Student: The target is a DUF1194 domain-containing protein from Hyphomicrobiales.

Target sequence: MSRLKSFTVSACLLAGQIWPATAANPPEVDAAIVFAVDSSTSIDPVRADRQRLGHAEALRSREVVAAIKQGRAGCIAVTYFEWASVGSLRTVLPWRLVCNEAQANAAAEAIEQYGDTGRGRSRGGRTSISFAIDAASLSLRAWEGKAAKTVIDVSVNGTNNDGLPVEVSRRQALAEGHVINAIALDRSEEGVTHDLPGYLHAAVIGGPGAFVAVSKDPADYVRALRRKLVVEISGLDWPADAATSIYVR

Starting minibinder: MTLLELLEYVKEKAEEHIDELYENLDEVVYEIMGHPDVEVAEEDEEDVFNILKRMLEHLKEAMER

A model of the two together, with the target as the first chain:
Amino acid sequence: MSRLKSFTVSACLLAGQIWPATAANPPEVDAAIVFAVDSSTSIDPVRADRQRLGHAEALRSREVVAAIKQGRAGCIAVTYFEWASVGSLRTVLPWRLVCNEAQANAAAEAIEQYGDTGRGRSRGGRTSISFAIDAASLSLRAWEGKAAKTVIDVSVNGTNNDGLPVEVSRRQALAEGHVINAIALDRSEEGVTHDLPGYLHAAVIGGPGAFVAVSKDPADYVRALRRKLVVEISGLDWPADAATSIYVR
Amino acid sequence: MTLLELLEYVKEKAEEHIDELYENLDEVVYEIMGHPDVEVAEEDEEDVFNILKRMLEHLKEAMER
């Protein structure tokens, strides 16, 4: 009974055994990344596929996996949820460690299988970027790990039209130390937004090295996502020619 | 309770307590945080309170539209 139990922990049920305090160390990662993906009504099946398949392909790509393995911790943590109107939120991938090819493939497969297809369902219909940012901040707060950096990655094809003003949510996320990056599915939303990348740059992104990527083609979307993830994971600056990842053309 | 299940619970409580969203939003937050499955470390209580309050403010704003 007496030989081996140090009672320096506060556990006190010695009629039975001391419940060991959990000695589990929270995971330490190079980056914790929230993928916050638009599933509003304007996301048709083509755009839904672009987002879902693009994120899956980028996450399991050789370039991203190599960047993960070369980091100080050699791991990242990722989660993936879909949003639309205020209160419309669906988790596709709960928080997962990605440290190697197998874990990257598993996360990518989950995104491909369970992500939005744009058919038969559109949660709420509106676009609350502010709610998405606040949900991402809450997700990061609740994640039980330690990251060298935290990133909120927003994929969207329109401007904020529901919930609180974006600046309220943006300011709070930046104050909590998060970087907000965005990828625009289009250069403009027909009839509504003439310069979506410009709007995202001015109103949505923030933090050290924050950027907006533009996609009008599936290949550009995947390429932009891969490069974005490499930058976010590695801590390197965006390459000089890739500084045009903000597409104003 | 997962964090995203918590967000659904917030939505449910907002709908149950519509009048209190306008008169005493903080009481709705405290009720949410009082749920036995909501586990918040003491060091995080203020930050979680503020985030949940903002979630309710989002819902309140959306209802006024």

All structures and binding effects here are predicted rather than measured.

Does the binder mutation p.Leu59Ile improve binding?

Tutor: No, predicted binding is about the same. Leu59, in binder helix 3, rests against target Val86, which isoleucine only grazes. That looser fit seems to cost little. The starting design remains the parent, our best so far.

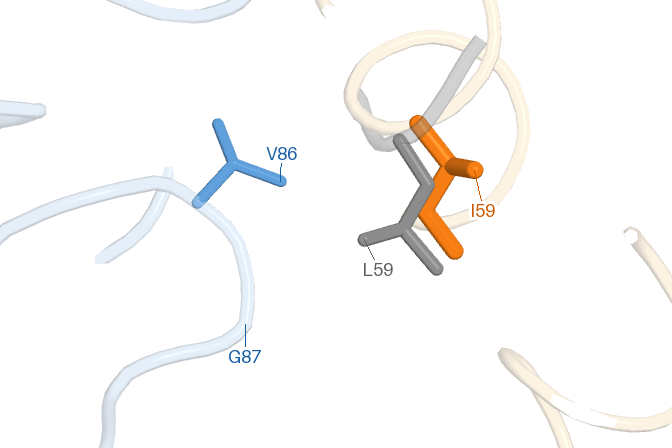
Binder p.Leu59Ile beside target Val86 and Gly87, with the old side chain gray, the new one orange and target residues blue. The close-ups each come from a single predicted structure, whose polar contacts are dashed; only those that persist from model to model count as bonds in the text.

Student: Does p.Leu7Trp enhance binding?

Tutor: No, modelled binding is essentially unaltered. In helix 1, leucine touches target Leu89. Tryptophan instead reaches Val86, Gly87 and Phe131, hydrogen-bonding to the Gly87 backbone. The binder shifts and loses contacts at its Met55 and Leu59, perhaps cancelling the gain.

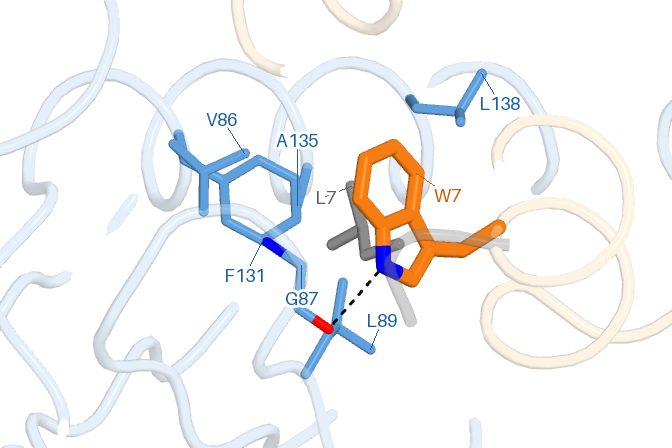
Binder p.Leu7Trp with target Val86, Gly87, Leu89 and Phe131.

Student: Would p.Ile51Val with p.His58Tyr be expected to raise or lower binding?

Tutor: Lower it, most likely. In the parent's helix 3, Ile51 touches target Leu138, while His58 nestles among target Val86, Ser130, Phe131 and Leu164, hydrogen-bonding to Asp134 and the Leu164 backbone. Tyrosine may not fit there, but the variant cannot be placed reliably, and neither mutation is isolated.

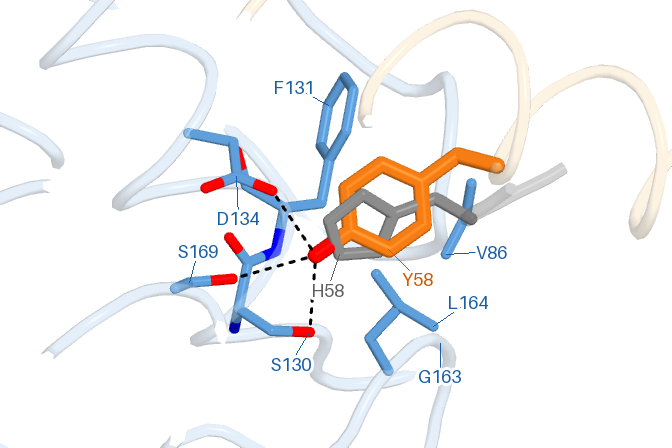
Binder p.His58Tyr with target Val86, Phe131, Asp134 and Leu164.

Student: Does binding rise after p.Glu61Ile?

Tutor: Yes, it is predicted to rise. This helix 3 glutamate touches target Gly163. Isoleucine also reaches Leu164, plausibly a better match for a nonpolar side chain. The binder repositions, and its Lys11 gains a hydrogen bond to the target's Gly87 backbone. This becomes the parent.

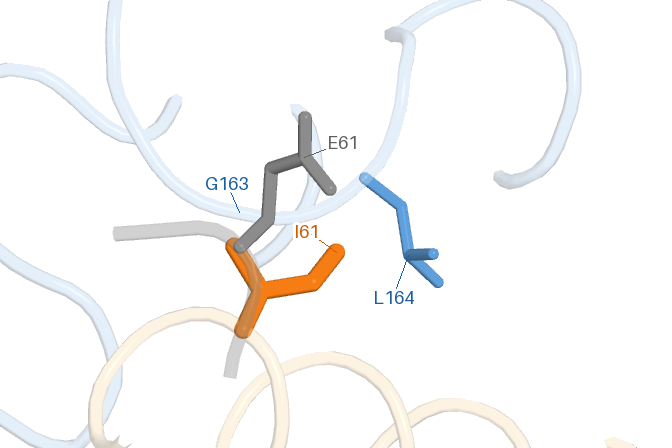
Binder p.Glu61Ile with target Gly163 and Leu164.

Student: Tighter or looser after p.Met1Phe with p.Leu7Ala?

Tutor: Looser, by prediction. Neither residue at binder position 1 makes lasting contact. Leu7 now lies against target Leu89 and Phe131, whereas alanine just brushes Leu89. The binder moves, losing its Lys11 hydrogen bond and some Met55 packing. The smaller side chain may be responsible, though the mutations come together.

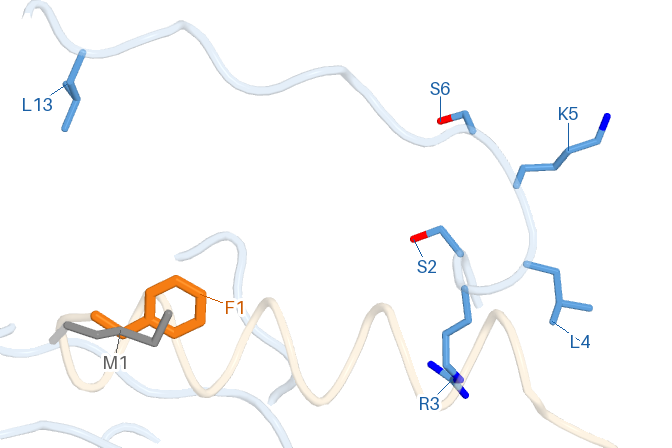
Binder p.Met1Phe with target Ser2 through Ser6 and Leu13.

Student: Is p.Asp37Thr an improvement?

Tutor: No, a predicted regression. The binder shifts, but neither residue at this loop position steadily touches the target, so the contacts don't explain it.

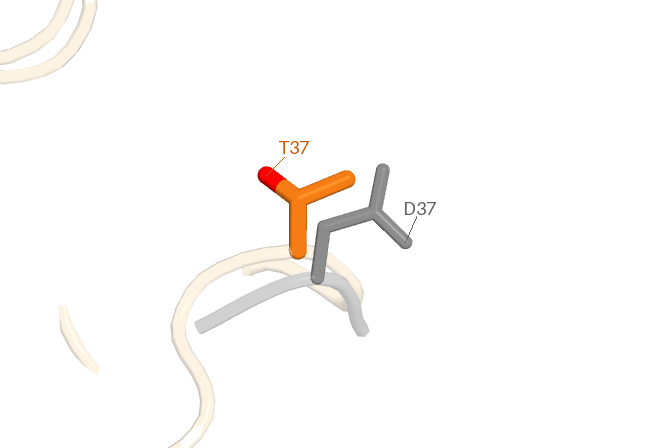
Binder p.Asp37Thr, with the parent overlaid on the new pose and no target residue near enough to draw.

Student: Does p.Lys11Glu enhance binding?

Tutor: No, it reduces computed binding. The helix 1 lysine donates a hydrogen bond to the target's Gly87 backbone, while glutamate finds no stable partner. That loss or the charge reversal may matter. Binder Met1 gains contacts with target Gly16 and Ile18 in the altered pose, apparently without compensating.

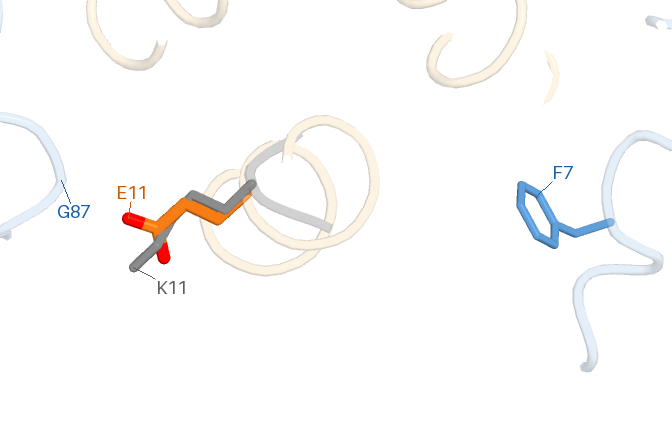
Binder p.Lys11Glu with target Phe7 and Gly87.

Student: Should we expect p.Lys11Val with p.Asp44Leu to raise or lower binding?

Tutor: Lower it, most likely. Valine gives up the bond to target Gly87. In binder helix 3, Asp44 forms a salt bridge with target Arg141, whereas leucine meets Pro20 as the binder moves. Either lost polar interaction could contribute.

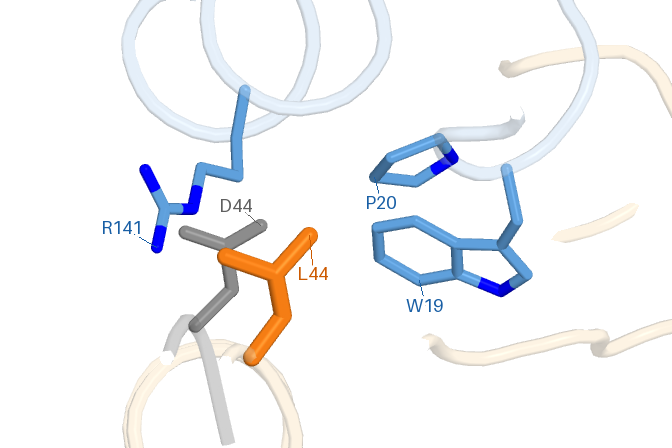
Binder p.Asp44Leu with target Trp19, Pro20 and Arg141.

Student: Does binding rise after p.Asp44Asn with p.Leu59Phe?

Tutor: Yes, predicted binding rises greatly. Asparagine stays against target Arg141, replacing the salt bridge with a hydrogen bond. Phenylalanine keeps leucine's contact with target Val86 and extends to Gly87, perhaps covering that loop better. The pose changes and binder Lys11 loses its hydrogen bond, so that bond seems dispensable here. Both mutations enter the parent, and neither can take sole credit.

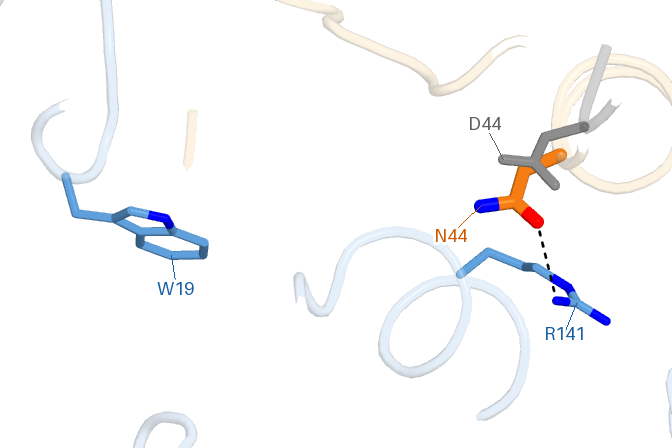
Binder p.Asp44Asn with target Trp19 and Arg141.

Student: Tighter or looser after p.Glu57Ile?

Tutor: Tighter, as modelled, with a shift in pose. Both side chains at this helix 3 position touch target Leu164, but isoleucine probably suits that greasy neighbour better than charged glutamate does. The mutation is carried forward.

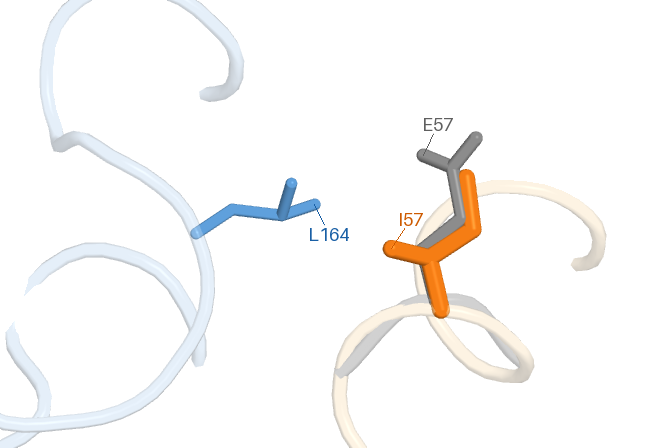
Binder p.Glu57Ile with target Leu164.

Student: Does p.Arg65Leu represent an improvement?

Tutor: No, a computed regression. The binder's terminal arginine forms a salt bridge with target Asp162 and lies against Arg126, despite their like charges. Leucine holds on to neither, suggesting that those contacts outweigh the repulsion.

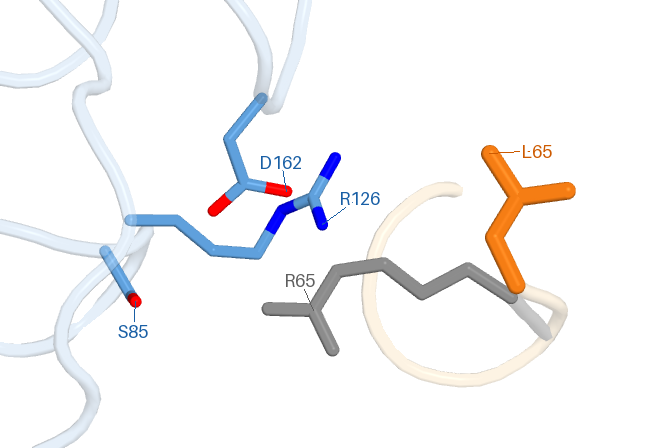
Binder p.Arg65Leu with target Ser85, Arg126 and Asp162.

Student: Does p.Phe59His enhance binding?

Tutor: No, predicted binding hardly changes. Histidine keeps the contact with target Val86 but not Gly87, and binder Leu7 leaves target Phe131 as the pose adjusts. Another flat ring may serve about as well here, but the parent keeps phenylalanine.

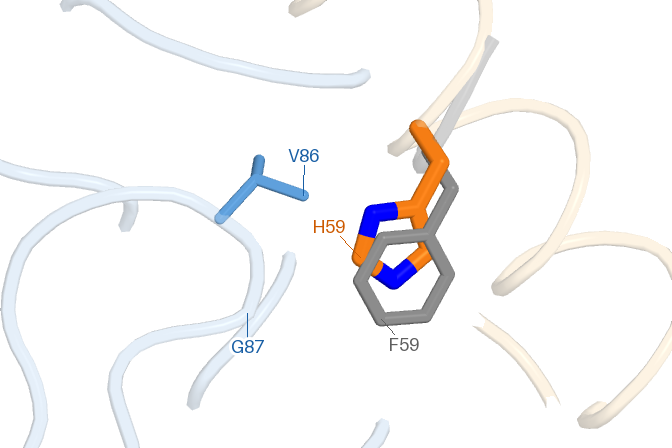
Binder p.Phe59His with target Val86 and Gly87.

Student: Would p.Leu7Phe be expected to raise or lower binding?

Tutor: Lower it, most likely. Phenylalanine retains leucine's contacts with target Leu89 and Phe131 and adds Ala135 and Leu138. Binder Glu39 and Val48 gain contacts too, so the contacts alone don't account for this round.

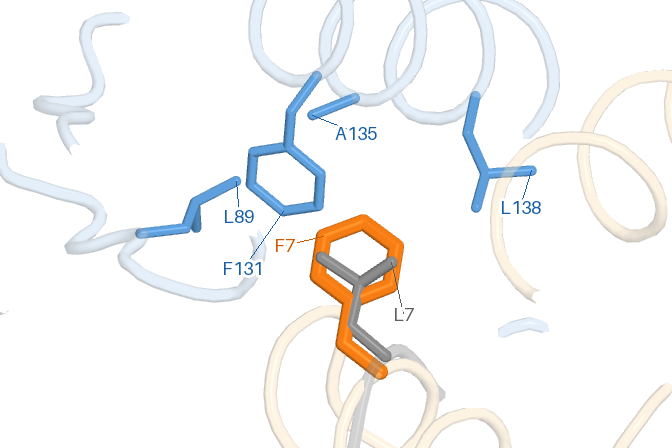
Binder p.Leu7Phe with target Leu89, Phe131, Ala135 and Leu138.

Student: Does binding rise after p.Leu4Ile with p.Leu6Tyr?

Tutor: No, it stays roughly flat in the predictions. In helix 1, Leu4 only skims target Leu89, while isoleucine settles against Leu89 and Arg90. Tyrosine trades target Leu138 for Ile18 and Trp19. Binder Met1 and Val38 gain contacts while Leu3 and Leu7 lose some, possibly an even exchange. The parent stands.

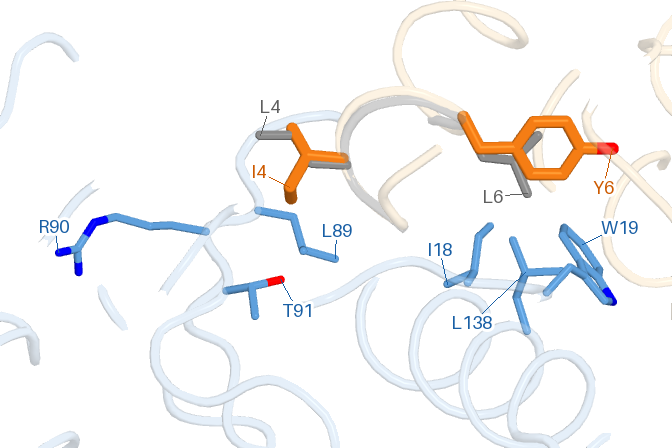
Binder p.Leu4Ile and p.Leu6Tyr with target Ile18, Trp19, Leu89, Arg90 and Leu138.

Student: Tighter or looser after p.Ile51Thr?

Tutor: Neither, really, as modelled. Isoleucine touches target Ser137 and Leu138. Threonine touches Asp134 and Leu138 and hydrogen-bonds to Glu176. That bond may offset binder Leu3 and Leu6 losing contact with target Leu138. The parent keeps isoleucine.

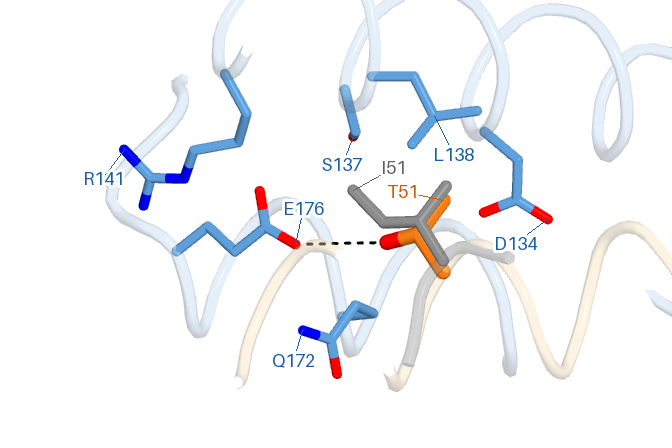
Binder p.Ile51Thr with target Asp134, Ser137, Leu138 and Glu176.

Student: Which design ranks best overall?

Tutor: The one carrying p.Asp44Asn, p.Glu57Ile, p.Leu59Phe and p.Glu61Ile. It is predicted to bind far better than the start, with a confidently modelled interface.

Its sequence: MTLLELLEYVKEKAEEHIDELYENLDEVVYEIMGHPDVEVAEENEEDVFNILKRMLIHFKIAMER

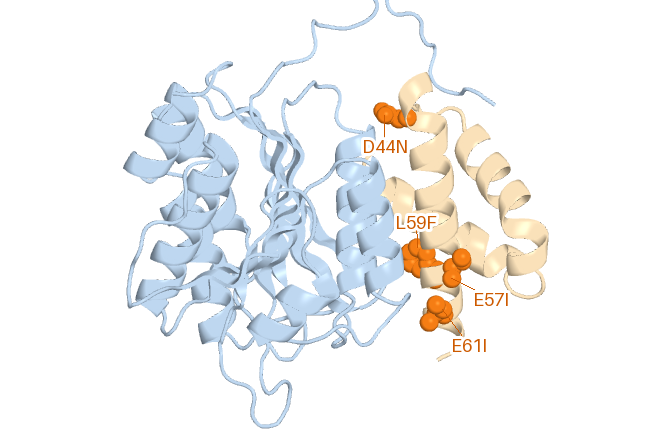
The final complex, with the target pale blue, the binder pale orange and side chains that differ from the start as orange spheres.

Student: What does this target want from a binder?

Tutor: The predictions favor an interface carried by helix 3. Nonpolar Ile57 and Ile61 cover target Leu164, and a ring at binder position 59, phenylalanine or histidine, rests on target Val86. Binder Met55 lies against target Phe131 and Ala135, while position 51 accepts isoleucine or threonine beside target Leu138.

Polar partners accompany that packing. Binder Arg54 and His58 engage target Asp134, binder Asn44 and Asp47 engage target Arg141, and binder Arg65 pairs with target Asp162. Of these, Arg54 and Asp47 are supported by their contacts alone.

On binder helix 1, the predictions favor keeping Lys11, and Leu7 against target Leu89 and Phe131. Extra bulk at position 7 brings no gain, since tryptophan ties and phenylalanine does worse. They also disfavor glutamate at binder position 11, threonine at 37 and leucine at 65. Alanine at 7, leucine at 44 and tyrosine at 58 deserve caution too, though each appears only alongside another mutation.